Reading the interface of a minibinder against a DUF4351 protein

The starting design is a 72-residue minibinder whose two helices lie against the largely helical DUF4351 domain-containing protein of Mahella sp.

Target sequence: MTWDNSNLAKIYKEIGREEGIAEGIEKGIEKGKAEGIAEAIERGIEKGKAEMIVRFLRKRFGTLSEDYVEKIREQNDAVLETIADTIFEINDVEQLNDYLK

Starting binder sequence: SPPLASLSPRERERELRRLGRARRLHMAYFGALRRVRANVREVKSGKSDPAEALERLARALREVERASRRAQ

Predicted starting complex, target first:
């Protein structure tokens, strides 16, 4: 069983150099939360790019094989950006093979 | 979908409008994603107050959500 964060913060405020130490701990937690949220959103950006590319191609071609969908979802950010930048020049679904690894 | 040249004039006009809308929605969505990434960089830089940077990031994420809904 672990201490909760509010209880831990109260203990440090009472023991140490109260205002400065407590404020530093609180700001450190907030910075860690912000950085953790930013990291999660960074990963979500790539997923969001892949999903929008898939939606566009389905609208353009009517269907998109599950194999192509899975391959698009596996691509790194640089490949997804390239596809997105040139997506209006993709007129044949087999042109995707030029981008996908 | 069939090439534009194989469509009637009326069908071709409709398809061009559909593609134009799709292009606008695509550009808006990816533009919103780029703004999210800029805000992520700001948070990771540590230069801004974390709460203020997260608020700007939240606003950018709402733009992406709105653009995504329009693209459906």

The binder's first helix makes most of the contacts. Its Arg23 and His26 sit by the target's Phe88, its Tyr29 and Phe30 cover the target's Met52, and its Arg37 forms salt bridges with the target's Glu42 and Asp77. From the second helix, Leu57 and Leu61 rest on the target's Ile41. All structures and binding effects here are model predictions, and experiments might show something different.

1. What does L57P do in the binder's second helix? It is predicted to weaken binding, and the starting design stays. Leu57 packs against the target's Ile41, whereas the proline mutant cannot be placed on the target with confidence. Proline lacks the backbone NH that a helix needs for hydrogen bonding, so it probably disturbs the helix as well as removing a hydrophobic contact.

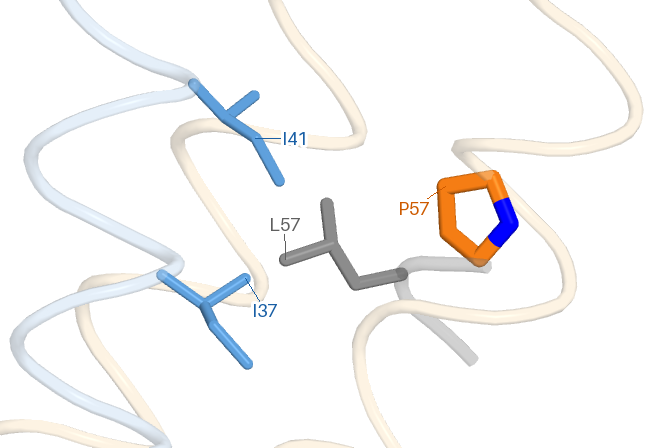
L57P near the target's Ile37 and Ile41, with the mutant laid onto the earlier pose, the old side chain in gray, the new one in orange and target residues in blue. The close-ups each come from a single predicted structure, whose polar contacts are dashed; only those that persist from model to model count as bonds in the text.

2. How does H26I fare in the first helix? It is predicted to strengthen binding greatly and becomes the best design so far. His26 hydrogen-bonds to the backbone of the target's Ala84 and touches Ile87 and Phe88; Ile26 instead lies on the target's Met52 and Phe56. The pose shifts, giving the binder's Arg23 a salt bridge and a backbone hydrogen bond with the target's Asp85, while the binder's Val43 and Lys44 lose their former partners. A nonpolar side chain seems to suit this greasy patch, though the new pose may share the credit.

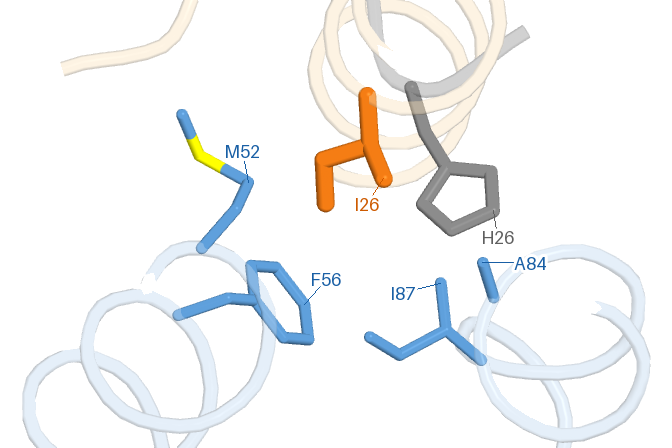
H26I among the target's Met52, Phe56, Ala84 and Ile87, with the old binder laid onto the new pose.

3. What comes of S68K, near the end of the second helix? The edit is computed to be favorable and is carried forward with Ile26. In the shifted pose, Ser68 only grazes the target's Met52 and Arg55. Lys68 packs against the target's Glu18 and forms a salt bridge with it, so length and positive charge probably both help, although several other contacts also rearrange.

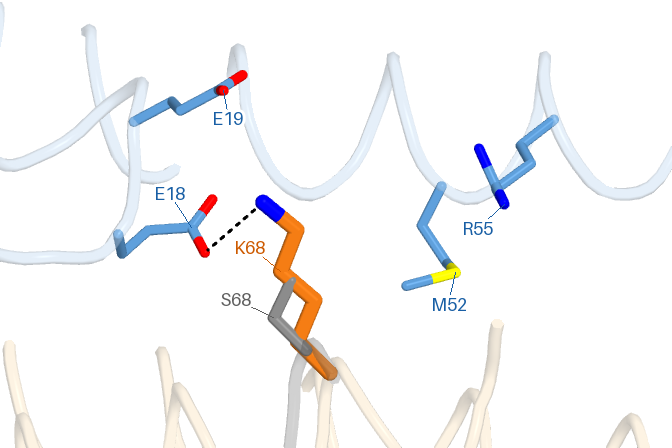
S68K with the target's Glu18, Glu19, Met52 and Arg55.

4. And E65I, one turn earlier on that helix? Predicted binding is essentially unchanged, and the edit is not kept. Glu65 brushes the target's Arg17, while Ile65 packs on the target's Ile15. New salt bridges appear elsewhere too, including one from the binder's Lys68 to the target's Glu19. The contacts do not explain why these additions bring no gain.

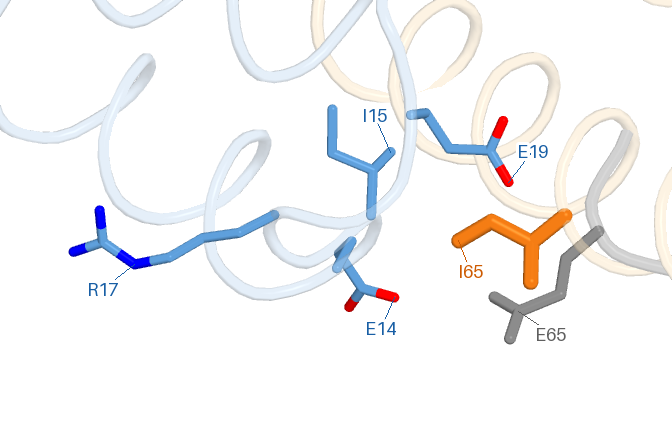
E65I with the target's Glu14, Ile15, Arg17 and Glu19.

5. Does L4Y, in the binder's opening loop, make a difference? It is computed to be neutral, so leucine remains. Leu4 hardly reaches the target's Asn91, and Tyr4 finds no steady partner. A backbone hydrogen bond from the binder's Ser1 to the target's Arg60 also disappears, suggesting that little depends on this end of the chain.

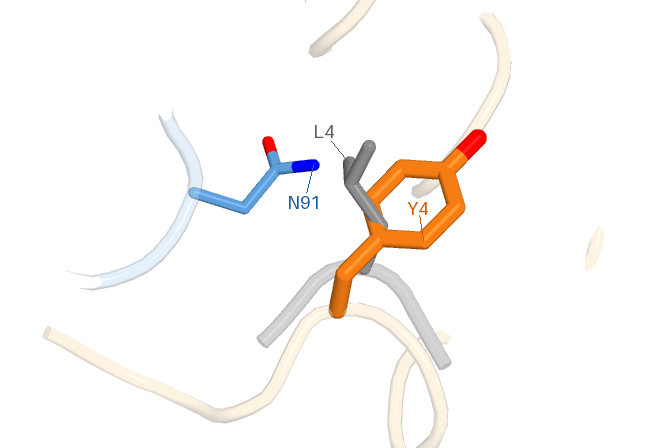
L4Y and the target's Asn91.

6. What about A58I, a larger side chain in the second helix? Predicted binding stays about level, and Ala58 is retained. Alanine makes only glancing contact with the target's Ile15, whereas isoleucine reaches the target's Lys10, Ile11 and Glu14. That partly charged surface may offer a hydrocarbon little reward, and the binder's Arg37 also stops packing on the target's Glu42.

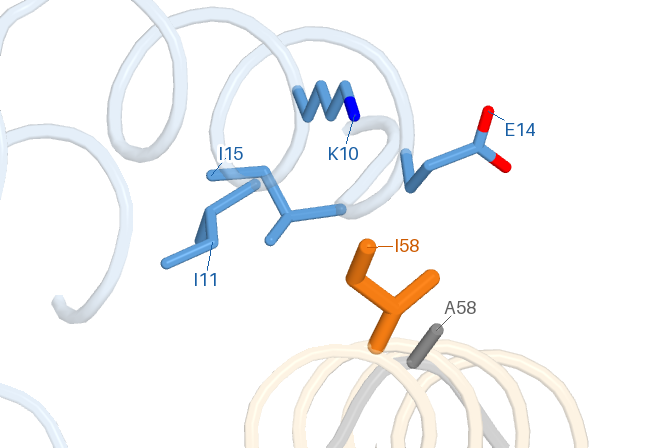
A58I with the target's Lys10, Ile11, Glu14 and Ile15.

7. How does the first helix take F30I? This mutant is predicted to weaken binding severely and is set aside. Phe30 lies among the target's Lys49, Ile53, Glu81 and Ala84, bridging two helices. With isoleucine there is no reliable pose, so its contacts are uncertain. A smaller, branched side chain probably cannot fill the space that the flat ring occupies.

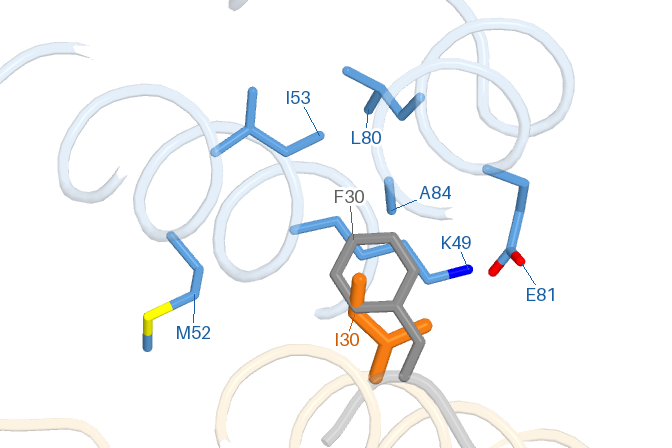
F30I with the target's Lys49, Met52, Ile53, Leu80, Glu81 and Ala84.

8. What follows when R23L is made in the same helix? The change is computed to be unfavorable, and arginine stays. Arg23 packs on the target's Ile87 and Phe88 and engages both the charge and the backbone of Asp85. Leu23 keeps only Phe88, and the binder's Tyr29 loses its hydrogen bond to the target's Glu18. Position 23 appears to need a polar group as well as packing.

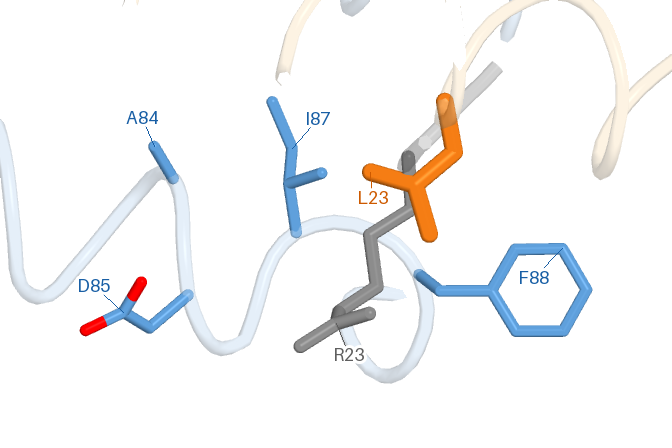
R23L with the target's Ala84, Asp85, Ile87 and Phe88.

9. Is M27L, one turn further along, felt at the interface? It has no appreciable effect on predicted binding and is not adopted. Met27 touches the target's Ala84 and Asp85, and Leu27 keeps Ala84 alone. Either hydrophobic side chain seems able to cover the alanine, with the aspartate contact adding little.

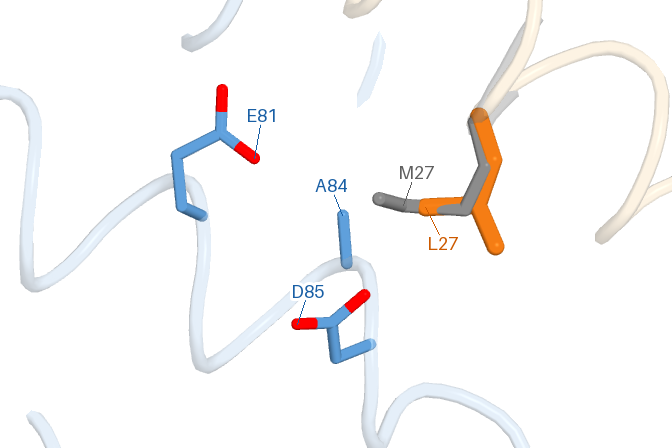
M27L with the target's Glu81, Ala84 and Asp85.

10. Where does Y29K leave the design? It is computed to be strongly unfavorable, so Tyr29 stays. The tyrosine lies over the target's Gly48 and Met52 and hydrogen-bonds to the target's Glu18. Lysine could in principle pair with that glutamate, but the mutant's placement is too uncertain to assign contacts. Glycine leaves an open spot on a helix, which a broad ring likely covers better than a thin, charged chain.

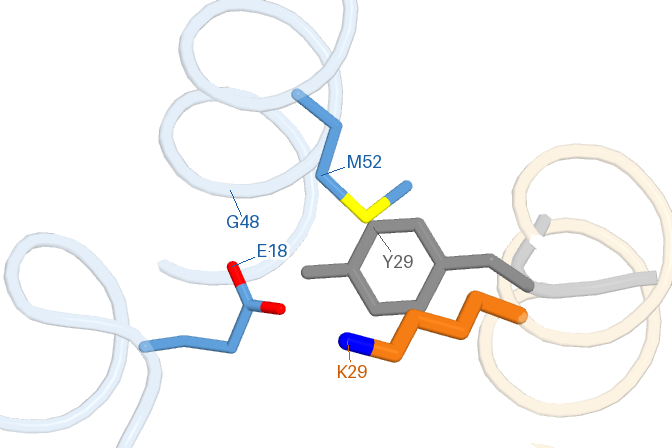
Y29K with the target's Glu18, Gly48 and Met52.

11. What happens when position 26 changes again, with I26M? The edit is predicted to strengthen binding, and this mutant, still carrying Lys68, is now the best design so far. Met26 keeps isoleucine's contacts with the target's Met52 and Phe56 and extends to Ile53, Ala84 and Ile87. Its long, flexible chain seems to fill the hydrophobic pocket more completely. The binder's Arg23 gains the target's Phe56 but gives up its salt bridge to Asp85, so that charge pair appears dispensable.

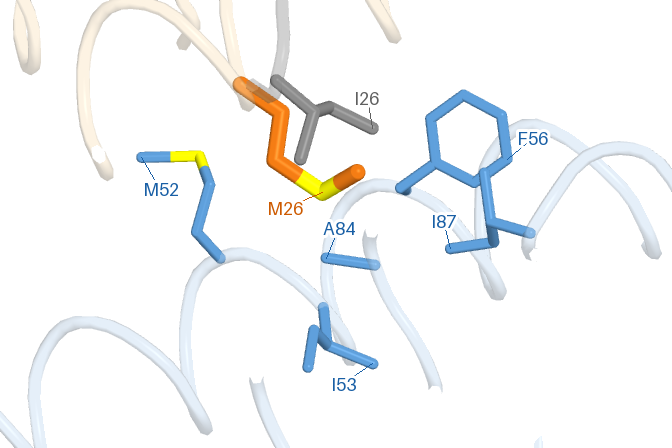
I26M with the target's Met52, Ile53, Phe56, Ala84 and Ile87.

12. How does M26L compare? Leucine is predicted to weaken binding, and Met26 holds its place. Leu26 touches the target's Met52 and Ala84 but misses Ile53, Phe56 and Ile87, and the binder's Arg23 comes off Phe56 too. Both branched side chains tried here reach less of the pocket than methionine, which suggests that shape matters alongside hydrophobicity.

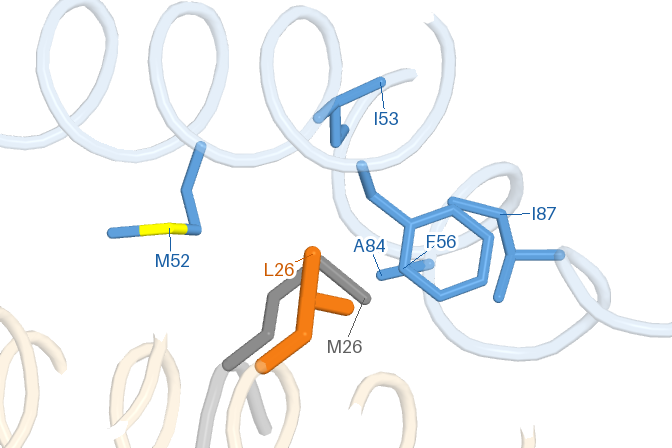
M26L with the target's Met52, Ile53, Phe56, Ala84 and Ile87.

13. What does a negative charge do in the first helix, as in A22E? The computed effect is negligible, and Ala22 remains. Like alanine, Glu22 packs on the target's Phe56, and it adds a salt bridge to the target's Lys59. However, the binder's Arg23 and Met26 both lose touch with Phe56, so the gain and the losses may cancel.

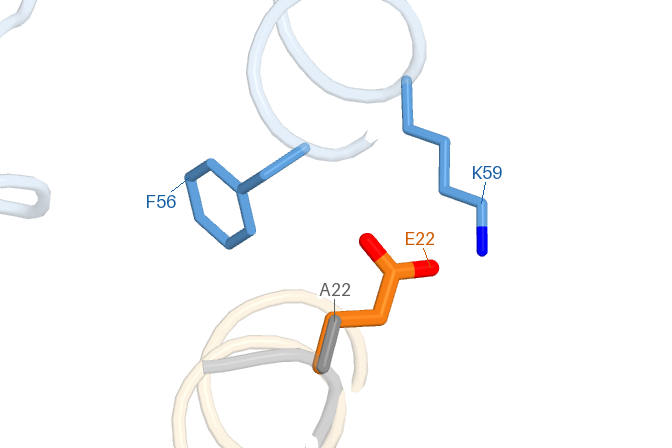
A22E with the target's Phe56 and Lys59.

14. What is the effect of R23H? Binding is predicted to be much the same, and arginine is kept. His23 preserves the packing on the target's Phe56, Ile87 and Phe88, and hydrogen-bonds to the backbone of Ala84 in place of Asp85. Since histidine is usually uncharged, packing plus a backbone hydrogen bond seems to be enough here.

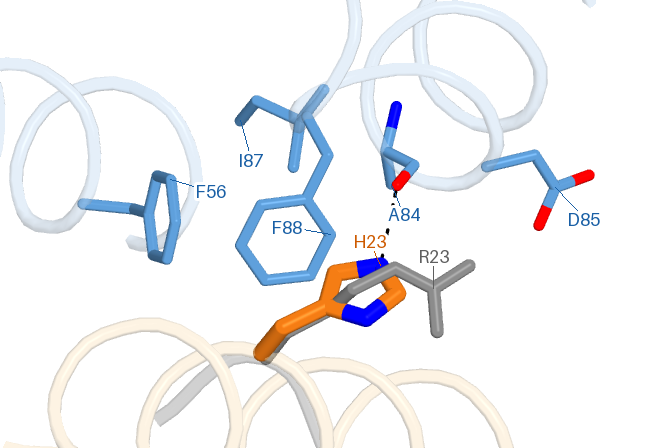
R23H with the target's Phe56, Ala84, Asp85, Ile87 and Phe88.

15. How does A22Q turn out? It is computed to be neutral and is not carried forward. Gln22 rests on the target's Phe56 as alanine does, while the binder's Met26 loses that ring. Farther away, the binder's Glu55 gains a salt bridge to the target's Lys10. With both glutamate and glutamine, a longer side chain at 22 seems to trade contacts without adding anything overall.

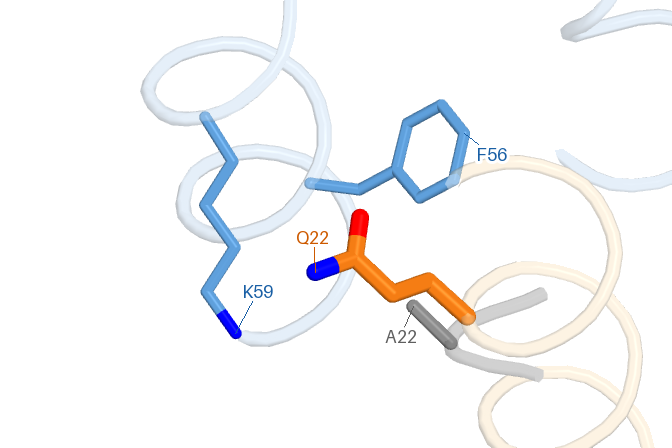
A22Q with the target's Phe56 and Lys59.

16. Does V43I, at the far end of the first helix, change anything? Predicted binding hardly moves, so valine stays. Val43 touches the target's Met1, and Ile43 touches the target's Trp3 instead. Both partners lie in the target's opening loop, where exchanging one hydrophobic contact for another apparently matters little.

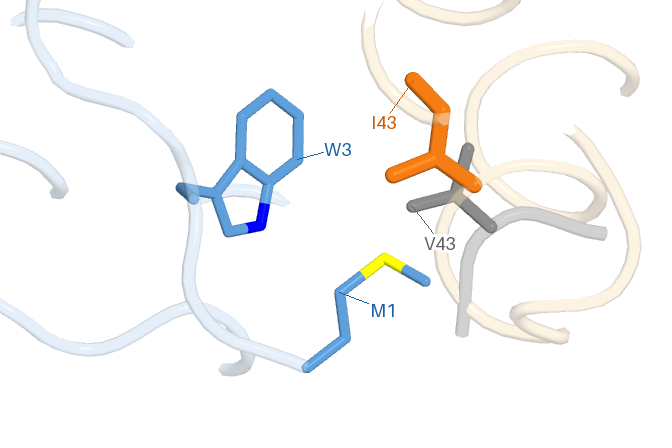
V43I with the target's Met1 and Trp3.

17. What does R23M bring? It is predicted to weaken binding sharply, and Arg23 is retained. Met23 packs on the target's Met52, Phe56, Ala84 and Ile87, but gives up Phe88 and cannot make arginine's hydrogen bond to the Asp85 backbone. The pose shifts, and the binder's Leu19 loses the target's Arg60 and Phe88. Taken with leucine and histidine, this suggests that a hydrogen-bonding side chain at 23 helps hold the helix in register.

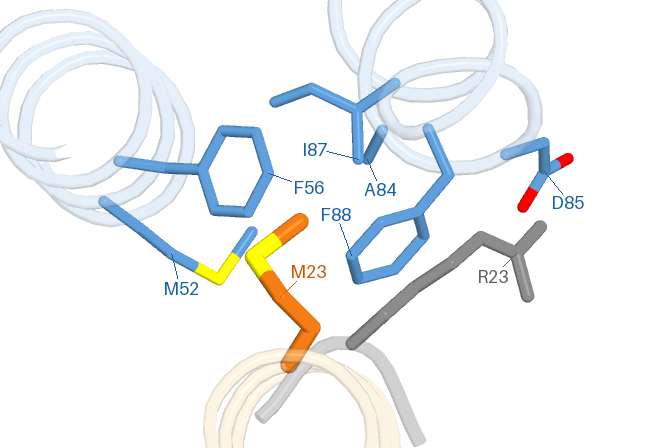
R23M with the target's Met52, Phe56, Ala84, Asp85, Ile87 and Phe88.

18. What should we expect from R62I in the second helix? The mutant is computed to be on a par with the best design so far, which stands. Arg62 forms a salt bridge with the target's Glu14, whereas Ile62 has no lasting contact, and the binder's Leu61 leaves the target's Ile15. The charge pair may be worth little because water competes for both partners.

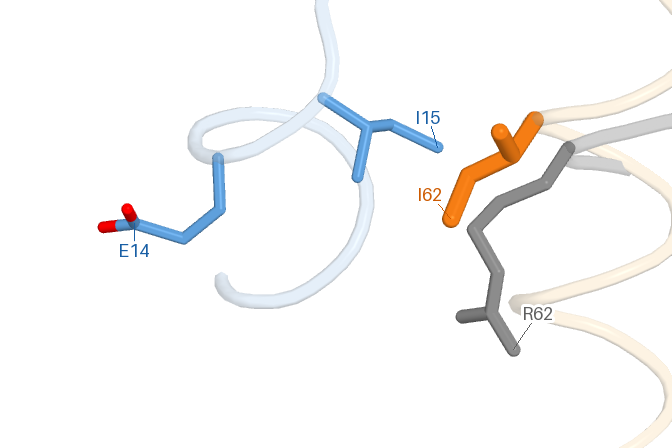
R62I with the target's Glu14 and Ile15.

19. How does L19S play out in the first helix? The edit is computed to be highly unfavorable and is dropped. Leu19 packs against the target's Phe56, Arg60 and Phe88, while the small, polar serine reaches only Phe88. The binder's Arg23 also loses the target's Phe56 and Ile87, and the binder's Met26 loses Ile53. Leucine's bulk probably supports the whole hydrophobic cluster.

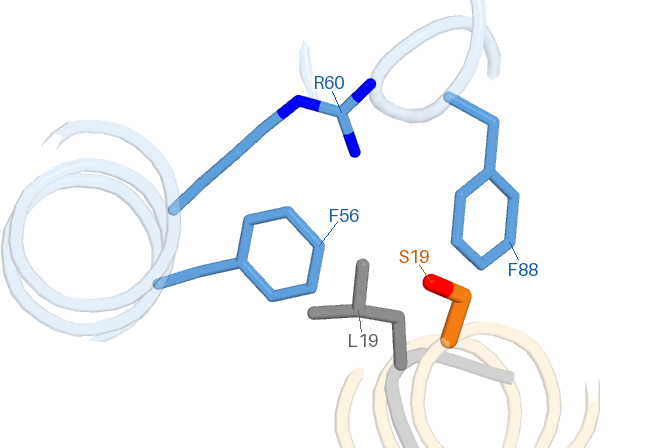
L19S with the target's Phe56, Arg60 and Phe88.

The best design overall is mutant 11, which carries H26M+S68K relative to the start. It has a confidently modelled interface and is predicted to bind far more strongly than the starting design.

Final binder sequence: SPPLASLSPRERERELRRLGRARRLMMAYFGALRRVRANVREVKSGKSDPAEALERLARALREVERAKRRAQ

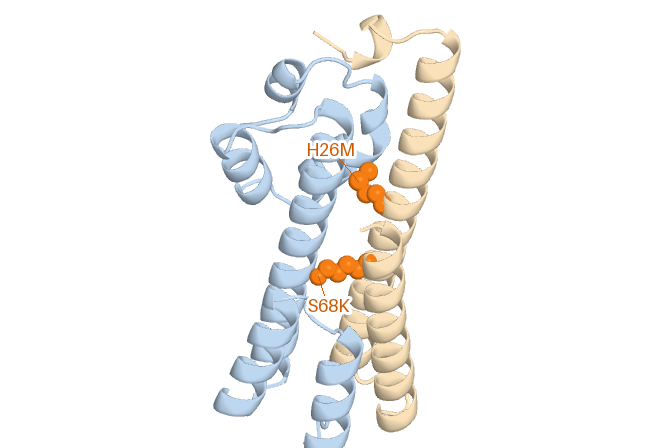
The whole final complex, with the target in pale blue, the binder in pale orange and the side chains that differ from the start as orange spheres.

What, then, does this target want? The predictions favor a helix that fills the hydrophobic surface formed by the target's Met52, Ile53, Phe56, Ala84, Ile87 and Phe88. On the binder, that means a bulky nonpolar residue such as leucine at 19, flexible methionine at 26, and aromatic rings at 29 and 30. Binder position 23 does best with arginine or histidine, which can both pack and hydrogen-bond to the target's backbone. On the second helix, lysine at 68 is favored for its reach to the target's Glu18.

The predictions argue against shrinking binder residues 19 or 30, replacing the ring at 29 with lysine, putting a purely nonpolar side chain at 23, or placing proline in the helix at 57. The edits tried at binder positions 4, 22, 27, 43, 58, 62 and 65 make little computed difference, even where they add contacts, so the fit of the central cluster deserves attention first.